Designing a small helical binder for a bacterial shikimate kinase

The binder covers a mostly helical surface of shikimate kinase from a Bacteroidia bacterium, where a patch of hydrophobic side chains is bordered by acidic ones. Nobody has measured binding here: every structure and effect described comes from computational prediction.

The target's sequence is: MRIYLIGYMGAGKSVLGRELALKMGFDFIDLDQMVELQKNQTISSIFETHGEATFREFEKEALLQTANLENTIISTGGGAPCFSDNINWMNENGLTVFLKVSLGKLFHRLTLSKKDRPLIKDKPDLDLMEFMIENLIQREEYYSKAKLVCEDDNLTSEMLFSIIQKETDYSK

The starting binder, 79 residues long, is: DKEKFEAKLLIIIKEKYEEFIEKYDFDKLSWEILELFLIVFFQEIKKAKPPEEREKELEEYFEKVFKILEKYEEKKRKQ

Predicted starting complex, target first:
């Protein structure tokens, strides 16, 4: 079984994904880290030297390679479902799970990490809010195509495991 | 008085956008957008020494948020 975790930045995909993988006895892959390893560059360096379009090509390449994996949780970057027909491919090749977190919690997490993000680090909070909401509205249609939607700001790996077991008849 | 000013601002926001709110059947995301806007707006008031000196800037920001909500609601109605 392959499980793809999708959602906006700050949804907790990697933290929750690692915990879920441990509970299920699955492997865990962060797709962004997979791209970084394969290209021997950080995501930021790829954007600076090659641009976003090239990063999206590398991201698609890495995503397609996950079809060779079994019993794996794949955490994806916030943009990954939104490009190159990736959400439809993920739905054909695994179980997609949208970690739907409230806007307030996403915004709070983003304000704490914005200094590490060149495009937003200097934005006042009002401009950051506008950027986040505009981005999320454009992406929402892709996230909503997930097979499972988990809308809970306090979602735990235990709760997520129970939801997956129910929807897939998986037992450990 | 900060609390009294915030209450007046909520009334002004509601009245300014009341037609928009009545026109659309707000879903959970639309209400979350409005709620987040109010939270961030009051946080910016706390940063600005006298918020009335920033009234024009904040009003322009209200218009941006209204346009965002309109785009989302129109997209939703076409689905």
């Amino acid at each position: 079984m392959r499980i793809y975790l999708i959602g906006y930045m700050g949804a907790g995909k990697s933290v929750l994904g690692r915990e879920l993988a441990l509970k299920m006895g699955f492997d865990f892959i962060d797709l962004d880290q997979m791209v970084e390893l394969q290209k021997n560059q950080t995501i930021s360096s790829i954007f600076e030297t090659h641009g976003e379009a090239t990063f999206r090509e590398f991201e698609k390449e890495a995503l397609l390679q996950t079809a060779n994996l079994e019993n794996t949780i794949i955490s994806t970057g916030g943009g990954a479902p939104c490009f190159s027909d990736n959400i439809n491919w993920m739905n054909e090749n695994g179980l997609t799970v949208f970690l739907k977190v409230s806007l307030g919690k996403l915004f709070h997490r983003l304000t704490l990490s914005k200094k590490d993000r060149p495009l937003i680090k200097d934005k006042p909070d009002l401009d950051l809010m506008e950027f986040m909401i505009e981005n999320l509205i454009q992406r929402e249609e892709y996230y909503s195509k997930a097979k499972l939607v988990c809308e809970d700001d306090n979602l735990t790996s235990e709760m997520l495991f129970s939801i997956i077991q129910k929807e897939t008849d998986y037992s450990k | 008085d900060k609390e009294k000013f915030e209450a007046k601002l909520l009334i002004i926001i509601k009245e300014k956008y009341e037609e928009f709110i009545e026109k659309y059947d707000f879903d959970k995301l639309s209400w979350e957008i409005l709620e987040l806007f109010l939270i961030v707006f009051f946080q910016e008031i706390k940063k600005a020494k006298p918020p009335e000196e920033r009234e024009k800037e904040l009003e322009e920001y209200f218009e941006k948020v209204f346009k965002i909500l309109e785009k989302y609601e129109e997209k939703k109605r076409k689905q």

Residues numbered 100 and above belong to the target, and all lower numbers here belong to the binder. The binder's second helix lays L29, I33, L36, F37 and V40 across a patch that includes the target's L103, F107, L126, M129, I133 and I137. Its third helix runs alongside, meeting L126, I137 and the acidic E130, E134 and E141. Each trial alters the working design, meaning the best so far, and is compared with it.

How does a variant with I33S, E44D, Y61S and K64E compare with the starting design in predicted affinity? It falls far short, and cannot be placed reliably on the target. Originally I33 rests against L103, I133 and I137, E44 and Y61 touch L126, and K64 forms a salt bridge with E130. Shrinking hydrophobic side chains and facing an acid with another acid could both hurt, but their shares cannot be separated.

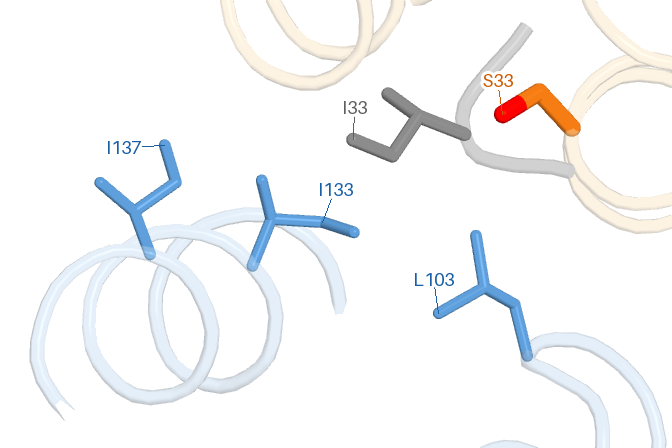
I33S beside the target's L103, I133 and I137, with the old side chain in gray, the new one in orange and target residues in blue. Only one of the repeated predictions is pictured each time, with dashes for its possible hydrogen bonds; the discussion ignores those that don't recur across predictions.

If we make I68L, do we lose predicted affinity? No, we gain it. Isoleucine at this third-helix position touches E130 and E134, while leucine keeps both and also reaches I133. The binder's Y61 gains a hydrogen bond to D127 as well. Leucine branches farther from the backbone, which probably lets it meet the hydrophobic patch. I68L enters the working design.

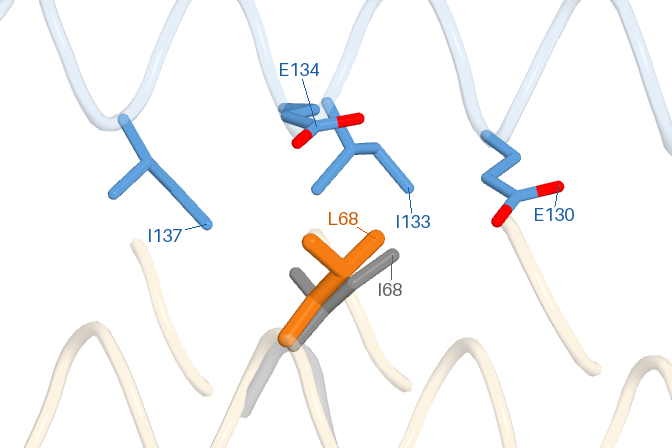
I68L with the target's E130, I133, E134 and I137.

How does Y61R alter the modelled interaction? It diminishes it. Arginine keeps the contact with L126 and trades tyrosine's hydrogen bond to D127 for salt bridges with D127 and E130. Some new contacts appear along the third helix, but K28 loses its salt bridge to E151, and E32 its hydrogen bond to the L103 backbone. In this design, those distant losses may outweigh the local gain. Y61 stays.

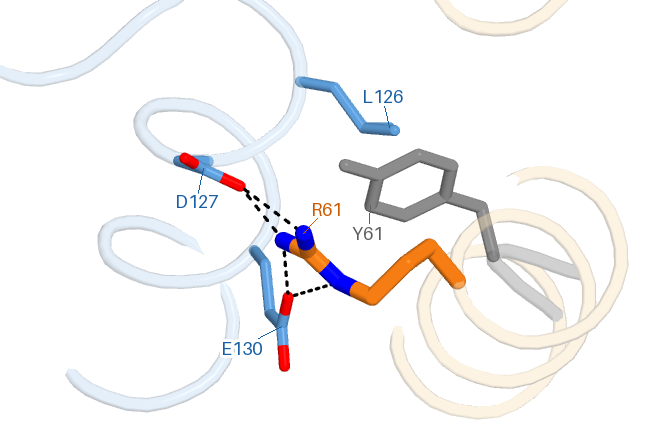
Y61R with the target's L126, D127 and E130.

Is a variant with E44V, K64H, L68D and K71S predicted to bind more strongly or more weakly than the working design? Far more weakly, with no dependable placement. E44 normally touches L126, and K71 only grazes the target. K64H probably gives up the salt bridge to E130, while L68D puts an acid where leucine meets E130, I133 and E134. Either is a plausible cause, though neither is isolated here.

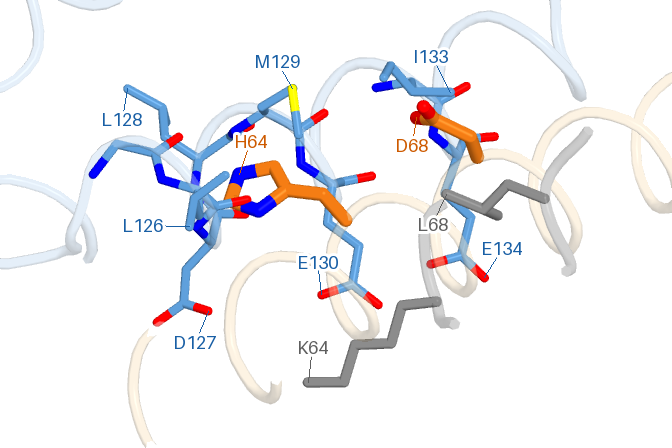
L68D and K64H laid onto the earlier design's pose, near target residues including E130, I133 and E134.

What does K64R do to predicted binding? Nothing notable; it holds steady. Arginine preserves the salt bridge with E130 and adds another with D127, while K28 loses some contact with E151. Either positive side chain seems to suit this acidic spot, and the working design keeps K64.

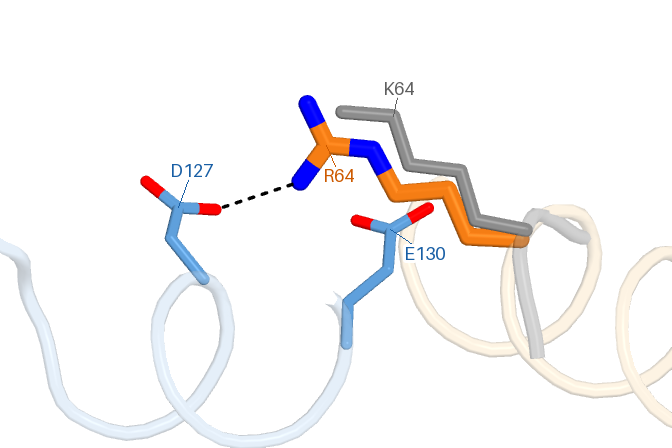
K64R with the target's D127 and E130.

If I33S were the only difference from the working design, would predicted binding remain the same? No, it would decrease. Isoleucine fills the space between L103, I133 and I137, whereas the small, polar serine only brushes L103. The binder shifts, making some new contacts but separating F37 from M129 and K28 from E151. I33 appears to seat the second helix, and it is retained.

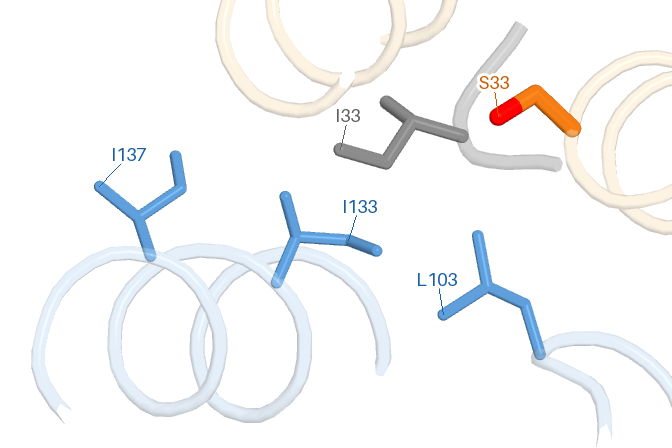
I33S with the target's L103, I133 and I137.

How does the L68V variant compare with the working design in computed affinity? It falls short. Valine touches E134 but no longer meets E130 or I133, and Y61 loses its hydrogen bond to D127. Like the original isoleucine, valine branches close to the backbone and misses I133, which suggests that leucine's shape matters. L68 remains.

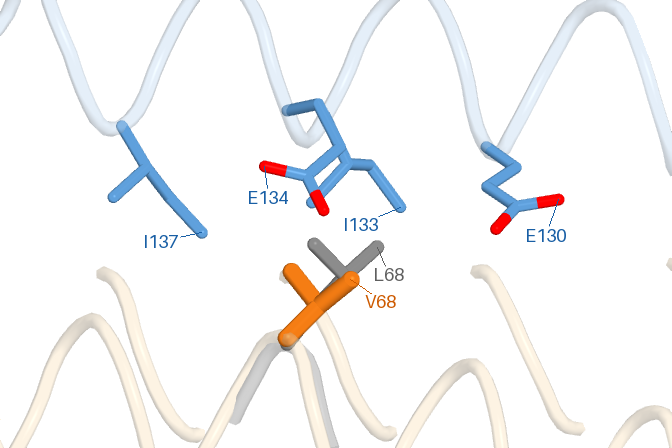
L68V with the target's E130, I133, E134 and I137.

If we make I33L, Y61W, K64R and K75I together, do we lose predicted affinity? Yes, it falls. L33 makes only a glancing contact with L103, in place of isoleucine's snug fit. W61 keeps L126 but lacks the hydrogen bond to D127, and I75 exchanges the salt bridge with E141 for contact with I137. R64 pairs with D127 and E130 and is neutral alone, so suspicion falls on the other replacements, without singling one out.

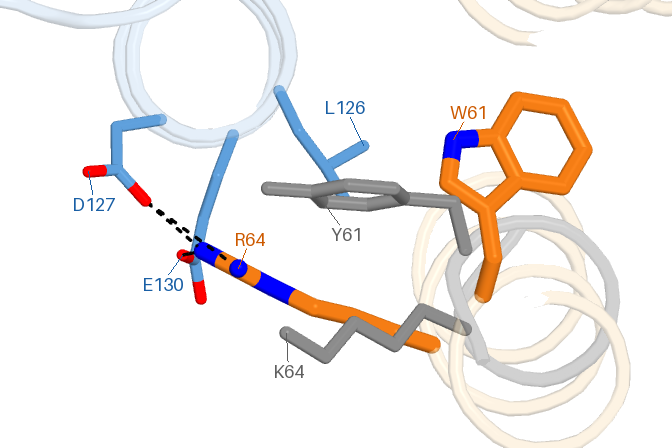
K64R and Y61W near the target's L126, D127 and E130, with the old binder laid onto the new pose.

How do E32K, Y61M, K64R and L68A together alter the modelled interaction? They diminish it greatly, leaving the binder's position uncertain. Methionine cannot reproduce the hydrogen bond from Y61 to D127, and alanine is probably too short to reach I133. E32K reverses the charge of a residue that bonds to the L103 backbone, while K64R conserves the charge facing E130. The loss can be assigned only to the group.

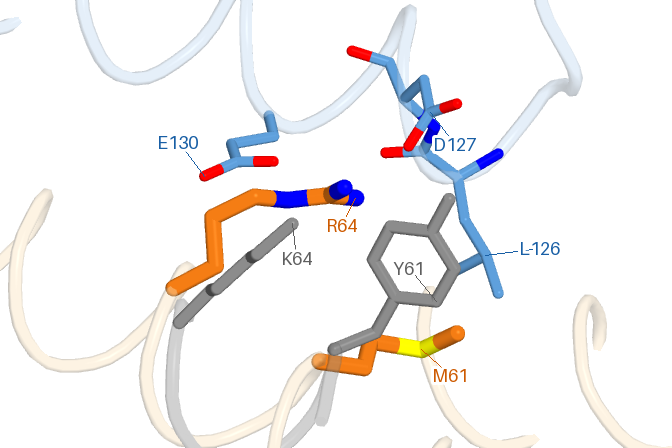
K64R and Y61M laid onto the earlier design's pose, near the target's L126, D127 and E130.

Is the V65L variant expected to be a stronger or weaker binder? Neither; it is about on par. Valine at this third-helix position only skims M129, and leucine makes no lasting contact with the target. The extra bulk seems to add nothing to the interface, so V65 stays.

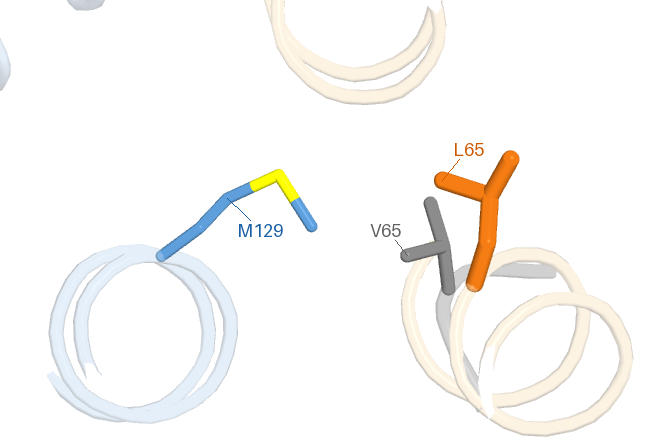
V65L with the target's M129.

What does Y72M do to predicted binding? It weakens it. Methionine touches I137 just as tyrosine does, but elsewhere the hydrogen bonds from E32 to the L103 backbone and from Y61 to D127 disappear. The rigid ring may hold the binder in register better than a flexible chain can. Y72 is kept.

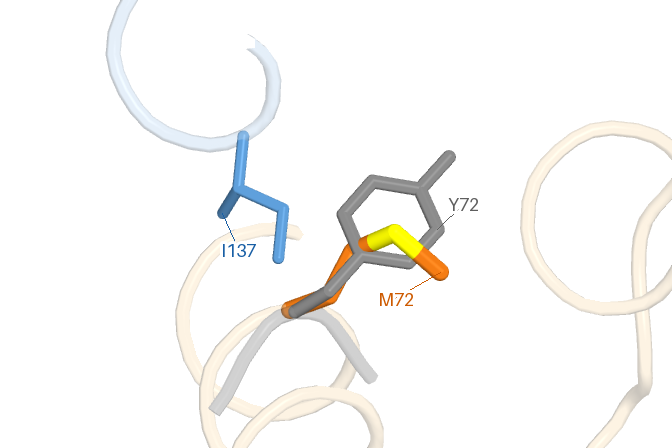
Y72M with the target's I137.

If E32Q, Q43K, K49E and K64R were the only differences from the working design, would predicted binding remain the same? No, it would increase. Q32 keeps the contact with S102 and the hydrogen bond to the L103 backbone, sits less closely against L103, and removes a negative charge near E151. K43 comes just within reach of D125, position 49 lies in a loop with no stable target contact, and R64 pairs with E130 as lysine does. A better charge match with the acidic surface may help, but no single replacement can take the credit. All four are carried forward.

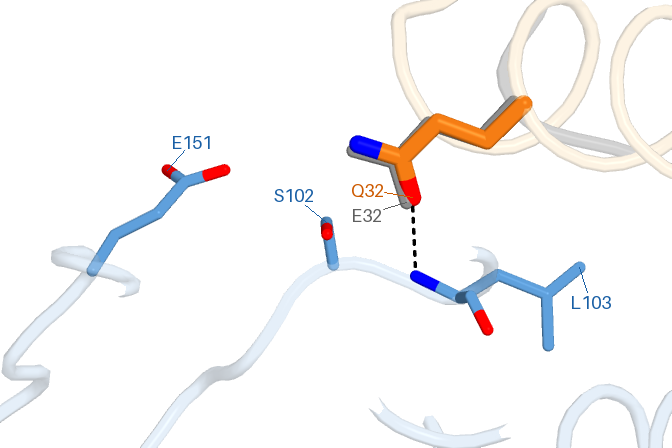
E32Q with the target's S102, L103 and E151.

How does the K28E variant compare with this working design in predicted affinity? It matches it closely. A salt bridge with E151 gives way to a like charge beside it, which might seem costly. The tolerance suggests that charge near E151 counts for little, and cautions against explaining the previous gain by E32Q alone. K28 stays.

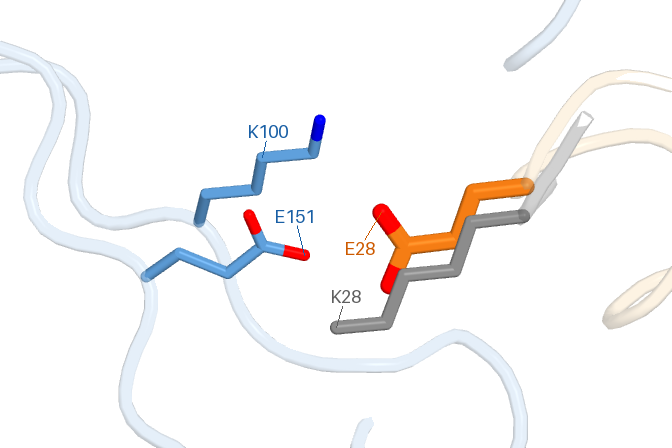
K28E with the target's K100 and E151.

If we make I21K, do we lose computed affinity? Yes, it falls. Neither side chain at this first-helix position holds a contact with the target, and the only difference is that Q32 settles against L103. The contacts do not explain the result, though lysine might disturb the binder's own fold. I21 is retained.

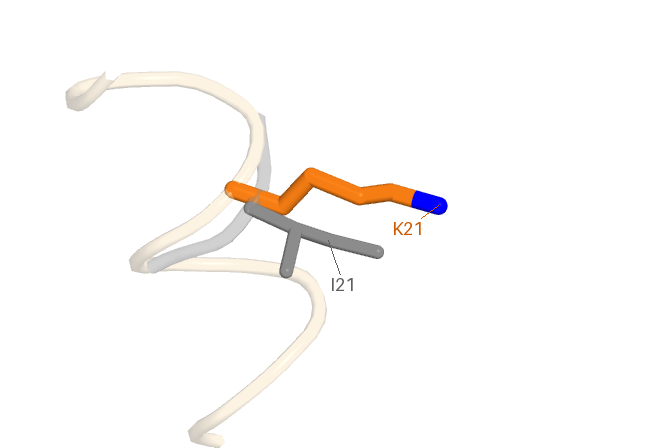
I21K, with no target residue close enough to be drawn.

How does F37Y alter the predicted interaction? It diminishes it. Both rings lie against M129, and the variant even gains contact between Q32 and L103 and a salt bridge from R64 to D127. Those changes do not account for a loss; perhaps the added hydroxyl is poorly suited to hydrophobic surroundings. F37 remains.

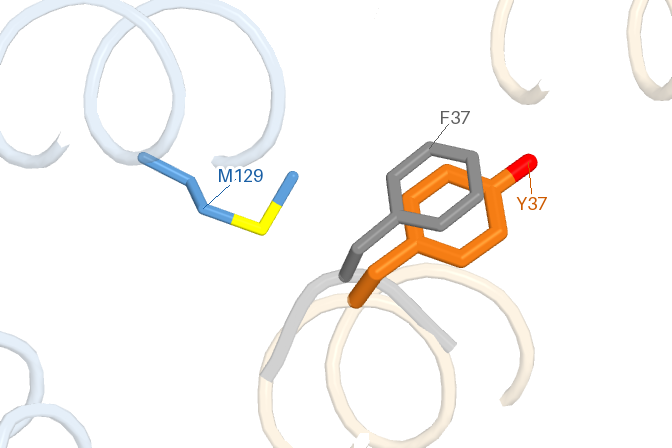
F37Y with the target's M129.

Is a variant with K28R, Q32K, I33R and K43G a stronger or weaker binder in the prediction? Much weaker, and no trustworthy arrangement emerges. K28R conserves the charge near E151, Q32K changes the partner of the L103 backbone, and K43G puts helix-loosening glycine near D125. I33R brings a charge among L103, I133 and I137, making it a likely but unproven culprit.

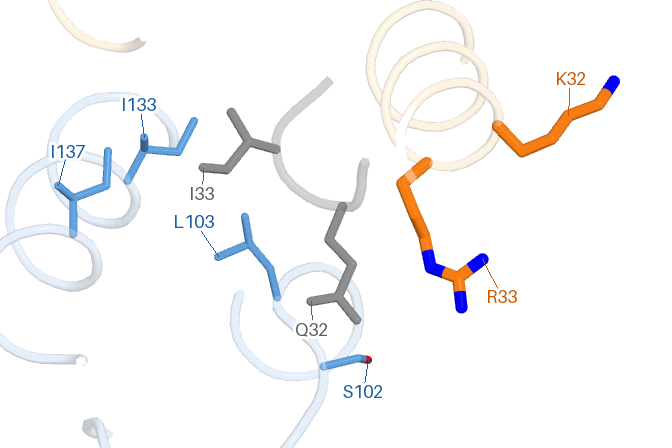
I33R and Q32K laid onto the earlier design's pose, near the target's S102, L103, I133 and I137.

What does F41D do to modelled binding? It weakens it greatly. Both residues only graze L126, yet with aspartate the neighboring V40 loses D125 and L126, and E44 loses L126 too. A few gains elsewhere do not compensate. The phenylalanine probably supports this end of the second helix from within the binder, a job a small acid would do poorly. F41 is kept.

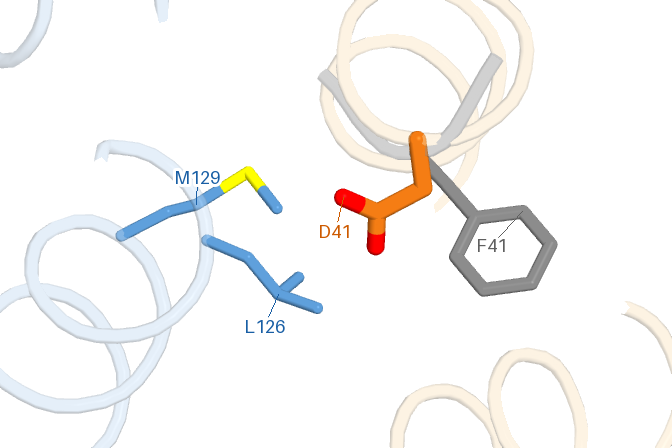
F41D with the target's L126 and M129.

If Y61R were the only difference from the present working design, would predicted binding remain the same? No, it would increase. Arginine again replaces the hydrogen bond to D127 with salt bridges to D127 and E130, and it lies against both L126 and E130. This time the K28 salt bridge and the hydrogen bond from position 32 survive, and L29 gains contact with L136. Since the earlier attempt the design has acquired E32Q, Q43K, K49E and K64R, which together seem to let it accommodate arginine. Y61R is adopted.

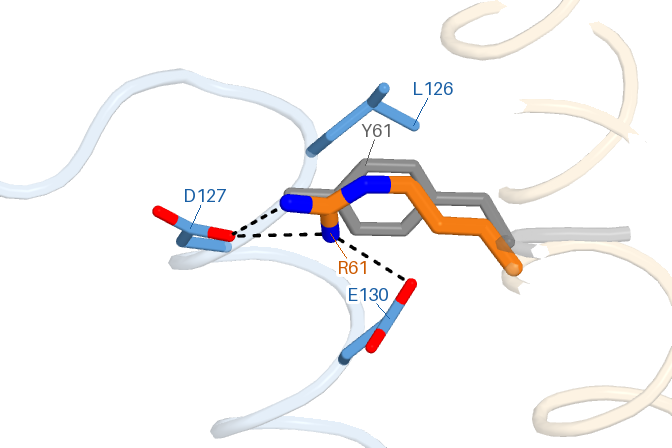
Y61R with the target's L126, D127 and E130.

The best design overall carries E32Q, Q43K, K49E, Y61R, K64R and I68L. It is predicted to bind far better than the starting design, with a confidently modelled interface.

Its sequence is: DKEKFEAKLLIIIKEKYEEFIEKYDFDKLSWQILELFLIVFFKEIKKAEPPEEREKELEERFERVFKLLEKYEEKKRKQ

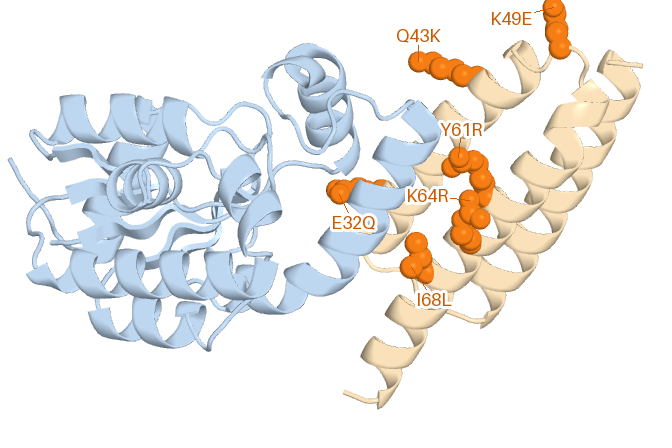
The whole final complex, with the target in pale blue, the binder in pale orange and the side chains that differ from the start as orange spheres.

So what does this target want from a binder? The predictions favor a hydrophobic center: isoleucine at 33 against L103, I133 and I137, phenylalanine at 37 on M129, leucine at 68 reaching I133, and tyrosine at 72 on I137. L29, L36 and V40 complete that surface, although they are never varied. I21 and F41 are worth keeping despite little or no target contact.

Around the center, the predictions favor lysine or arginine at 64 facing E130, and arginine at 61 facing D127 and E130, the latter only alongside Q32, K43, E49 and R64. Q32 holds the L103 backbone and K75 pairs with E141, though neither contribution is isolated. Positions 28 and 65 tolerate the replacements tried singly. What the predictions disfavor is shrinking the central side chains, making them polar, or putting a charge at 21 or 41. An extra salt bridge is no guarantee of a gain, and its value can depend on the rest of the binder.